The target is the bacterial ribonuclease VapC.

Target sequence: MSYFDSAYIAKFYVDEPDSEAVRRLAERLARVHCCALGRIEVAGVFHRKWREGAFSEREFHEVLAQFTDDCTAGLWTWLSVTDRLIANAAESLRTLSKRITIRSSDALHLACAREHGLRRVYTNDRRMLRAAPAFGIEAMGI

Starting binder sequence: MIRLEELKGLNREELRRRARNILSFMYYRVVGYNKELRSEGMEILRVHIKELSEVFENYDDHDEIVEEVIKVIKRFAKSLKEFLEEFRRRKRR

Here is the predicted structure of the unmutated complex.
């Protein structure tokens, strides 16, 4: 059982250098988990690609519709954002070394993985990679 | 690699979810990443999702459902292969 950050889920839907490796990884895993916040984050990636000209309007709507269908079909397992999760993520920041830089959304993802016993998180984000041990998480990229 | 033998051990709900996901994985790995292939490939995917749904509507026996699901997956794989071969022929013209 494994956790993807939202950037990894987004790579599944696009044609970028490591996208094929991400697709093969997702296929090998029994279940891929992500915090429900990641659903908005993935849609945001597609919207930004449209704004920046990487997607035409048709491509944006097609990819977003495909992602929505996959969510409904259970391709991704979305983990709820609860008041308790938010409080636990904030507590983790309170005790985190001042030398470790992390965004609040990254802390939420790591706390979410921890709460569900998902010890492995796939990400290329250097801040998440550095912060993950403080959450008891083994973070890795392809 | 998806091993179709694993489907035999799944209950009905798990089989439905897994089979649908297998079609999606095949689509995204083969065609869904490519702008030129995506639209036509999506139509092929939709047809086979419908065939898959019809298996669960038209059969009650678990062993029969598993056999029919595997047939849908194999037909989809063949359809994607034929689509790619036809696309490559178009590009060479």
């Amino acid at each position: 059982m494994s956790y993807f950050d939202s950037a990894y889920i987004a790579k599944f839907y696009v044609d970028e250098p490591d996208s094929e490796a991400v697709r093969r990884l997702a296929e090998r895993l029994a279940r891929v988990h992500c915090c429900a916040l990641g659903r908005i984050e993935v849609a945001g990636v597609f919207h930004r690609k449209w704004r920046e000209g990487a997607f035409s309007e048709r491509e944006f709507h097609e990819v977003l519709a495909q992602f929505t269908d996959d969510c409904t079909a259970g391709l991704w397992t979305w983990l709820s954002v609860t008041d308790r999760l938010i409080a636990n993520a904030a507590e983790s920041l309170r005790t985190l070394s001042k030398r470790i830089t992390i965004r609040s959304s990254d802390a939420l993802h790591l706390a979410c993985a921890r709460e569900h016993g998902l010890r492995r998180v796939y990400t290329n984000d250097r801040r998440m990679l550095r912060a993950a041990p403080a959450f008891g998480i083994e973070a890795m990229g392809i | 690699m998806i091993r179709l033998e694993e489907l035999k051990g799944l209950n009905r709900e798990e089989l439905r979810r897994r089979a649908r996901n297998i079609l999606s994985f095949m689509y995204y790995r083969v065609v869904g990443y490519n702008k030129e292939l995506r639209s036509e490939g999506m139509e092929i995917l939709r047809v086979h999702i419908k065939e898959l749904s019809e298996v669960f509507e038209n059969y009650d026996d678990h062993d029969e459902i598993v056999e029919e699901v595997i047939k849908v997956i194999k037909r989809f794989a063949k359809s994607l292969k034929e689509f790619l071969e036809e696309f490559r022929r178009r590009k060479r013209r």

All structures and binding outcomes here are predictions, with no experimental measurement behind them.

The first round puts tyrosine in place of the binder's Phe25, methionine in place of Arg29 and alanine in place of Tyr33; checked in silico, this looks like a large upgrade. Tyr25 keeps the old ring's contacts with target Phe12, Ala26, Glu27 and Leu75. Met29 trades a salt bridge to target Glu27 for packing and removes a positive charge beside target Arg24. Ala33 settles against the target's Tyr13, Val14 and Asp15, making a backbone hydrogen bond to the last. The credit cannot be divided, and all three mutations pass into the template, the best design so far.

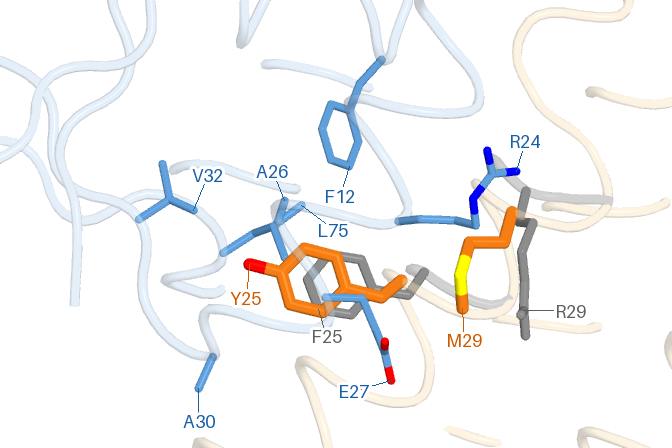
Tyrosine in place of Phe25 and methionine in place of Arg29, with old side chains gray, new ones orange, and target residues, including Phe12, Arg24 and Glu27, blue. Here and below, any dashes link polar atoms that lie close in one sampled model; the description keeps to bonds found in a majority of the models.

For asparagine in place of Arg3, phenylalanine in place of Tyr27 and glutamate in place of Met29, the model expects binding to fall sharply. No reliable pose emerges. In the template, Arg3 and Met29 both meet target Glu27, and Tyr27 hydrogen-bonds to target Gln66, so the mutations plausibly cost two polar links while setting acid against acid.

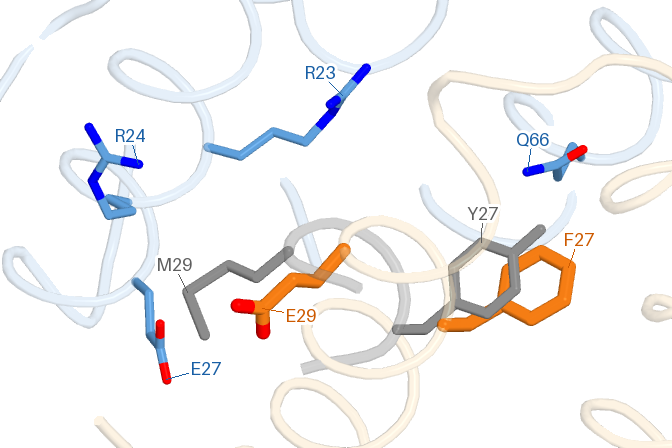
Glutamate in place of Met29 and phenylalanine in place of Tyr27, with target Arg23, Arg24, Glu27 and Gln66.

In the modelled complex, arginine in place of Met42 binds less favorably than the template. Methionine lies against target Gln66, whereas arginine only grazes it, suggesting that useful packing is lost.

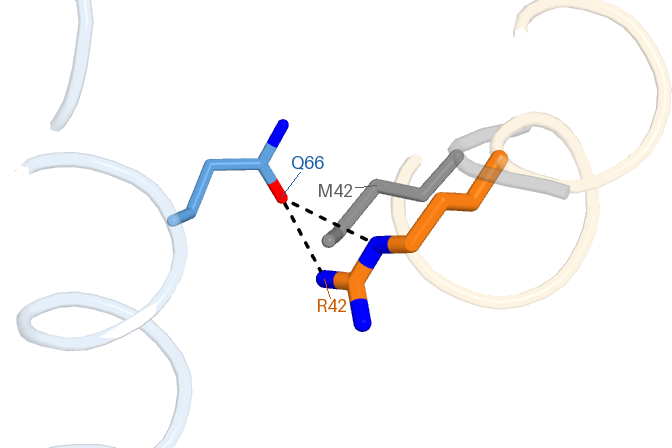
Arginine in place of Met42, beside target Gln66.

With tryptophan in place of Arg18, leucine in place of Tyr28 and serine in place of Met42, predicted affinity is far lower. The binder cannot be placed with confidence. I suspect the loss of Tyr28, which nestles among target Phe12, Tyr13 and Arg23 and hydrogen-bonds to Gln66 and Asp70, but the other two replaced residues also touch the target.

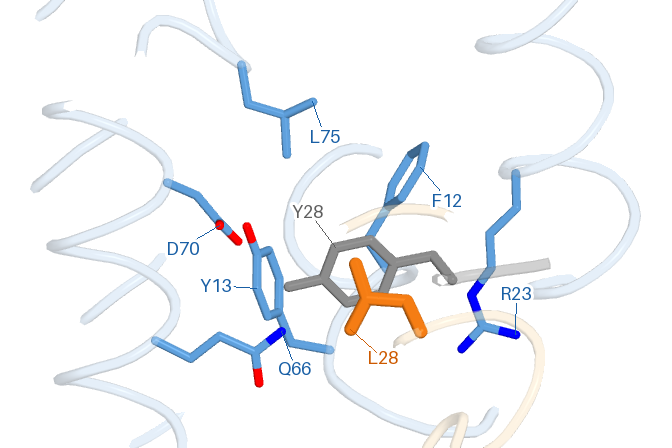
Leucine in place of Tyr28, among target Phe12, Tyr13, Gln66 and Asp70.

Judged against the template, tyrosine in place of Gly32 confers no real change in predicted binding. The new side chain rests on target Tyr13 and Arg23 and hydrogen-bonds to the Tyr13 backbone, but binder Tyr27 loses its bond to target Gln66. Gains and losses seem to cancel, and glycine stays.

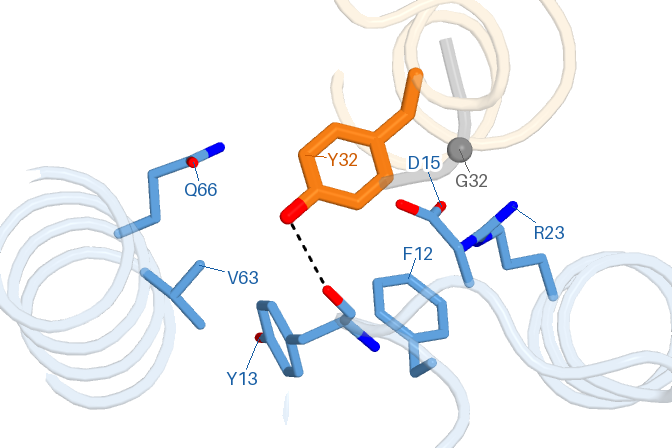
Tyrosine in place of Gly32, near target Tyr13, Asp15 and Arg23.

Checked in silico, phenylalanine in place of both Asn21 and Tyr27, with leucine in place of Val72, looks like a downgrade. Phe21 reaches beyond target Leu75 to Phe12, Ala26 and Glu27, the patch used by binder Tyr25, and the pose shifts. Phe27 lacks the hydroxyl that held target Gln66, while position 72 stays off the interface.

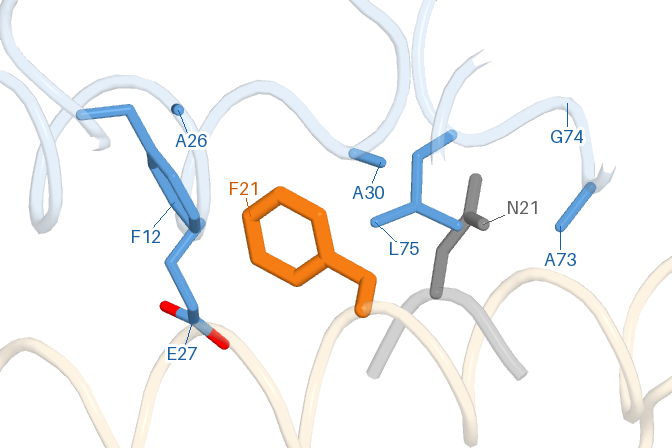
Phenylalanine in place of Asn21, with target Phe12, Ala26, Glu27 and Leu75.

For asparagine in place of Arg38, the model expects a steep fall in binding. A salt bridge to target Glu62 gives way to a hydrogen bond to target Gln66, and binder Tyr27 loses its own bond to that glutamine. Arginine's reach and charge probably both matter on this acidic helix of the target.

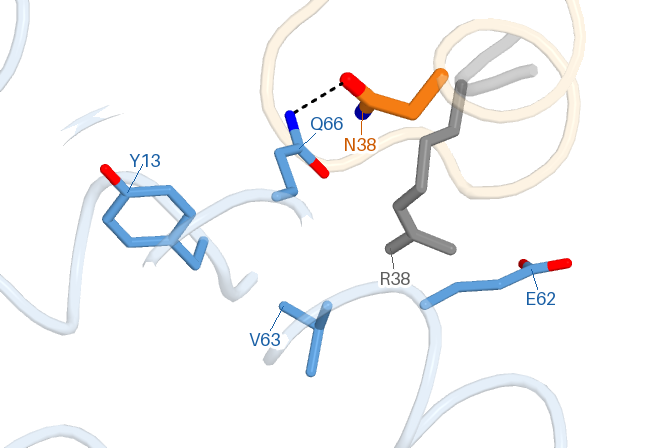
Asparagine in place of Arg38, with target Tyr13, Glu62, Val63 and Gln66.

In the computed complex, alanine in place of Arg18 binds about as favorably as the template. Contact with target Ala30 disappears, while binder Met1 picks up target Glu27. The arginine appears dispensable, though the mutation is not kept.

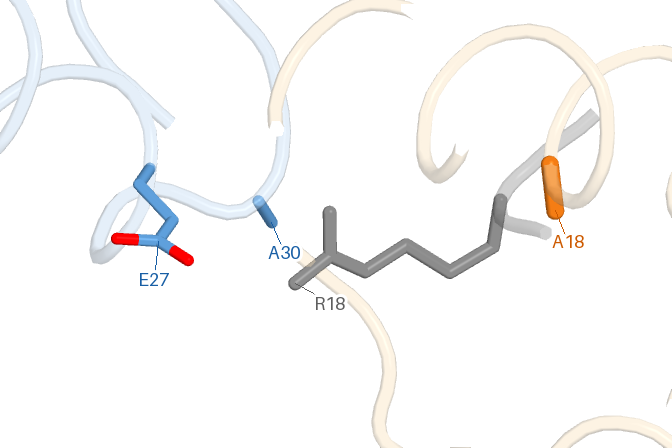
Alanine in place of Arg18, near target Glu27 and Ala30.

The variant with arginine in place of Ala33 has much lower predicted affinity. Alanine sits close against target Tyr13, Val14 and Asp15, and with arginine there is no convincing pose. A long, charged side chain probably cannot fit that close approach.

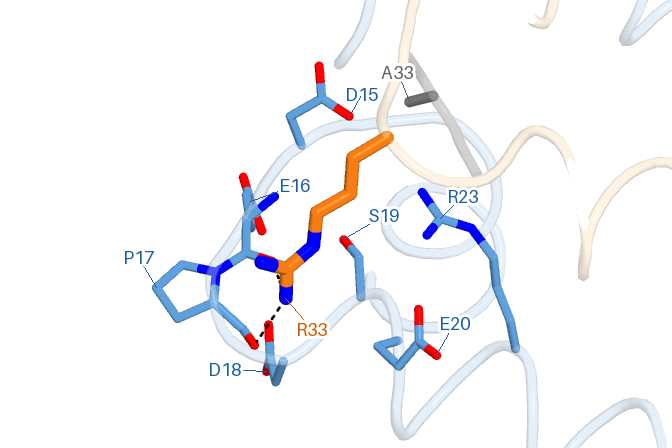
Arginine in place of Ala33, with target residues including Asp15, Glu16 and Arg23.

Against the template, alanine in place of Arg18, valine in place of Tyr25 and isoleucine in place of Ala33 confer greatly diminished predicted binding. The model finds no dependable arrangement. Since Ala18 alone is neutral, the likelier causes are the missing ring at binder position 25, the branched bulk at 33, or both.

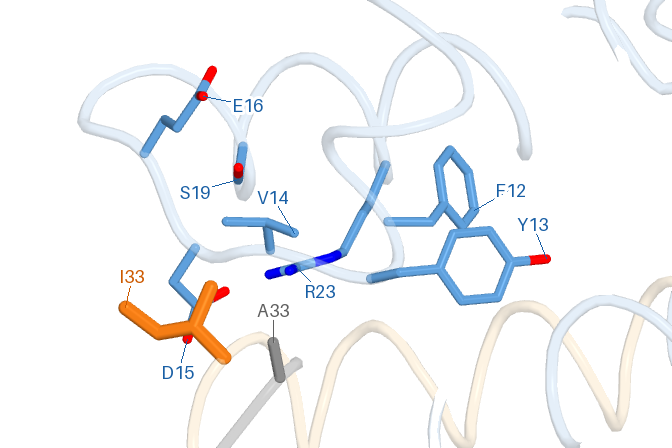
Isoleucine in place of Ala33, laid onto the template's pose, beside target Tyr13, Val14 and Asp15.

Checked in silico, arginine in place of Ile49 looks like an upgrade. Isoleucine makes no lasting contact, whereas arginine forms a salt bridge with target Asp70 and leans on Ala73. This apparently outweighs losses elsewhere, including the backbone hydrogen bond of binder Ala33, and Arg49 joins the template.

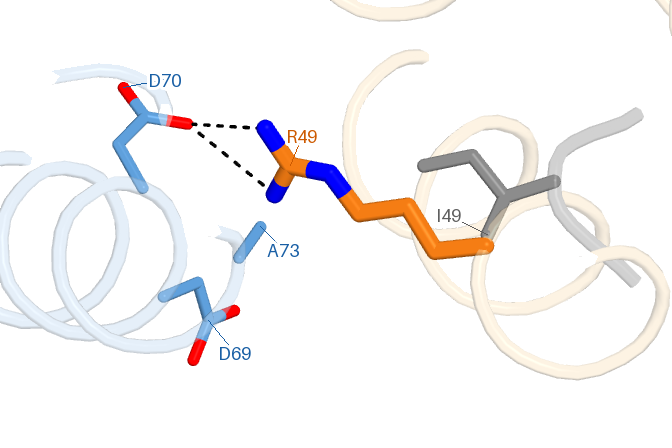
Arginine in place of Ile49, with target Asp69, Asp70 and Ala73.

For valine in place of Ser39, binding is expected to drop heavily. Serine only brushes target Glu62, and valine has no stable contact, which hardly explains so large an effect. It may be indirect: valine suits helices poorly, and binder Tyr28, Ala33 and Arg38 each lose some packing.

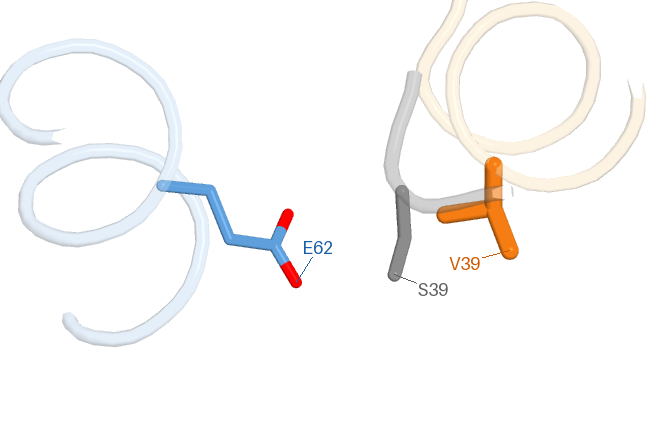
Valine in place of Ser39, beside target Glu62.

Modelled on the template that now carries Arg49, arginine in place of Met42 binds less favorably. Methionine rests on target Gln66 and Asp69; arginine touches Ala65 and Gln66 and even pairs with Asp69. Binder Tyr27, however, loses its hydrogen bond, and Tyr28 and Ala33 lose packing, so the salt bridge seems not to repay the disturbance.

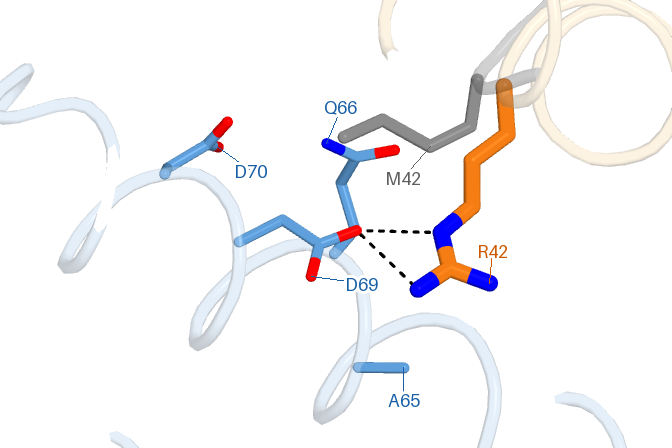
Arginine in place of Met42, with target Ala65, Gln66, Asp69 and Asp70.

With phenylalanine in place of Asn21 on its own, predicted affinity is lower. Asparagine's hydrogen bond to the backbone of target Ala30 goes, and the ring moves onto target Phe12, Ala26, Glu27 and Leu75. The pose shifts and binder Tyr25 lets go of Ala26, as though two rings were competing for one site.

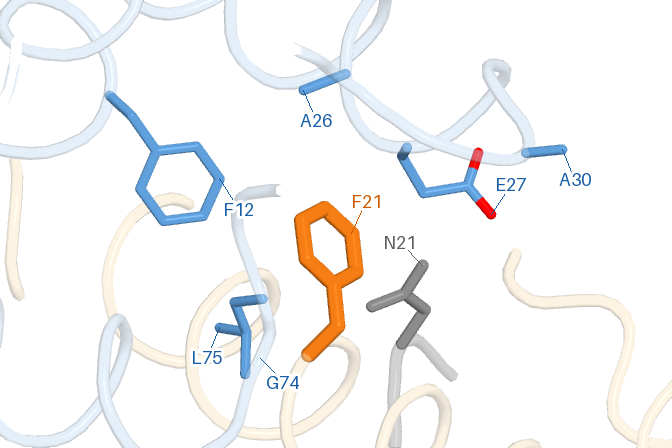
Phenylalanine in place of Asn21, near target Phe12, Ala26, Ala30 and Leu75.

Judged against the template, lysine in place of Glu85 leaves predicted binding essentially unchanged. Neither side chain engages the target from this spot on the binder's fourth helix, and glutamate stays.

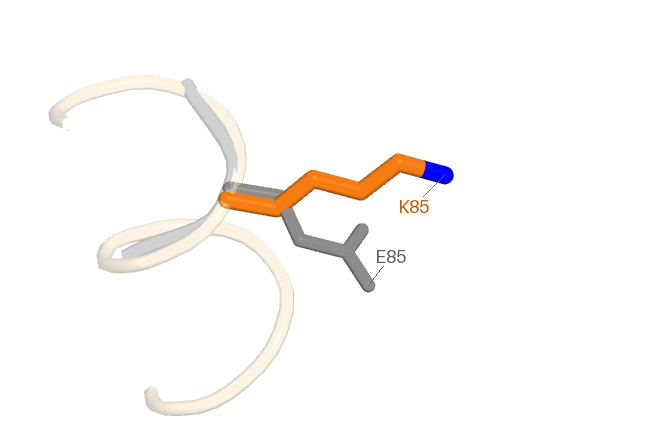
Lysine in place of Glu85, with no target residue near enough to draw.

In silico, asparagine in place of Ala33 looks like a downgrade. It keeps alanine's contacts with target Tyr13 and Val14, adds Asp15 and hydrogen-bonds to the Val14 backbone, so the contacts do not explain the loss. Perhaps confining a larger, polar group costs more than the bond returns.

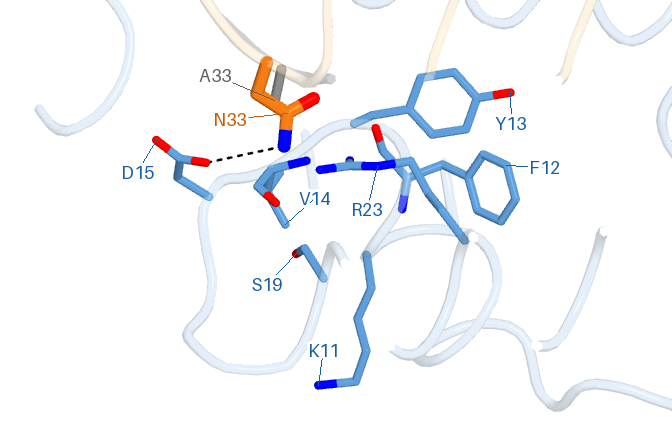
Asparagine in place of Ala33, against target Tyr13, Val14 and Asp15.

For histidine in place of Arg20, the model expects binding to rise. Both residues merely skim target Ala73, so the benefit is presumably indirect. Elsewhere, binder Arg38 gains a hydrogen bond to the backbone of target Tyr13, Ser39 gains one to target Glu62, and Met42 reaches target Ala65. His20 enters the template.

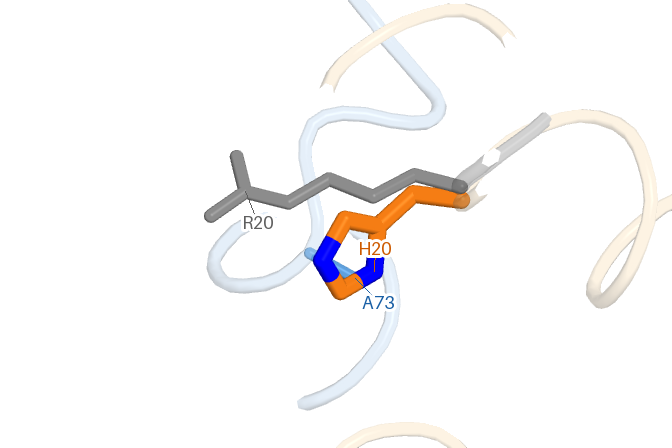
Histidine in place of Arg20, beside target Ala73.

In the modelled complex with His20 present, phenylalanine in place of Asn21 binds less favorably than the template. Once again the bond to target Ala30 is lost, the pose shifts, and binder Tyr25 leaves target Ala26 as the new ring moves in.

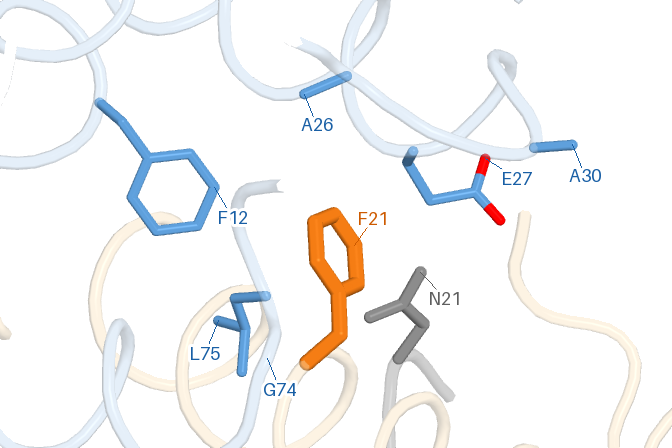
Phenylalanine in place of Asn21, with target Phe12, Ala26, Glu27 and Ala30.

The variant with isoleucine in place of Val55 has a predicted affinity similar to the template's. Neither residue holds a contact with the target, and the mutation is not adopted.

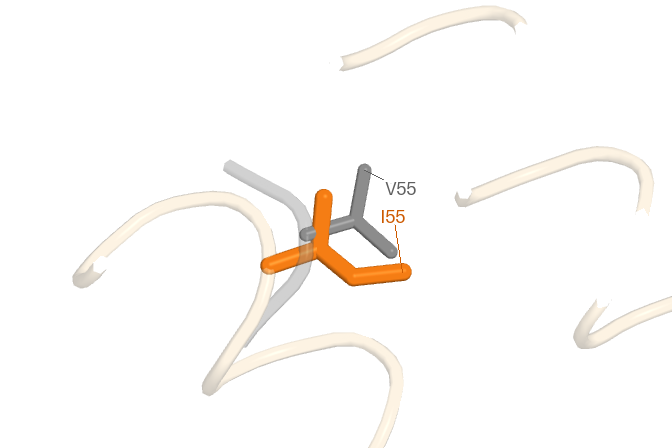
Isoleucine in place of Val55, with no target residue close enough to show.

The best design overall carries Tyr25, Met29, Ala33, Arg49 and His20, and is predicted to bind far better than the start, with a confidently modelled interface.

Final binder sequence: MIRLEELKGLNREELRRRAHNILSYMYYMVVGANKELRSEGMEILRVHRKELSEVFENYDDHDEIVEEVIKVIKRFAKSLKEFLEEFRRRKRR

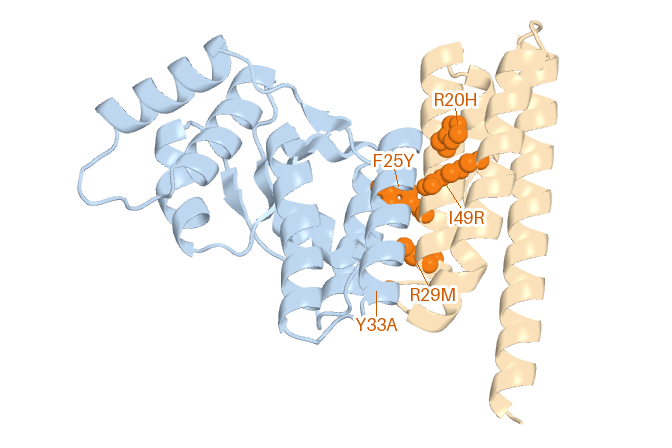
The whole final complex, with the target pale blue, the binder pale orange and side chains that differ from the start as orange spheres.

The predictions favor a binder that brings two helices and their connecting loop to this target. On its second helix, they favor tyrosines: Tyr25 covers target Phe12, Ala26 and Leu75, Tyr28 touches target Phe12 and hydrogen-bonds to Asp70, and Tyr27 bonds to target Gln66. Uncharged Met29 lies along target Arg23 and Arg24, although none of these four positions is tested alone. Binder position 21 does better as a small, polar asparagine than as a competing ring, and loop position 33 does best as alanine, close against target Tyr13 to Asp15.

The binder's third helix answers the target's acidic face, with Lys35, Arg46 and Arg49 pairing with target Glu59, Asp69 and Asp70 respectively. Between them, the predictions favor a long arginine at 38, a small serine at 39 and methionine at 42, while histidine is preferred to arginine at peripheral position 20. They argue against bulk at 33, phenylalanine at 21, a short neutral amide at 38, valine at 39 and arginine at 42, even where the new side chain makes an attractive contact of its own.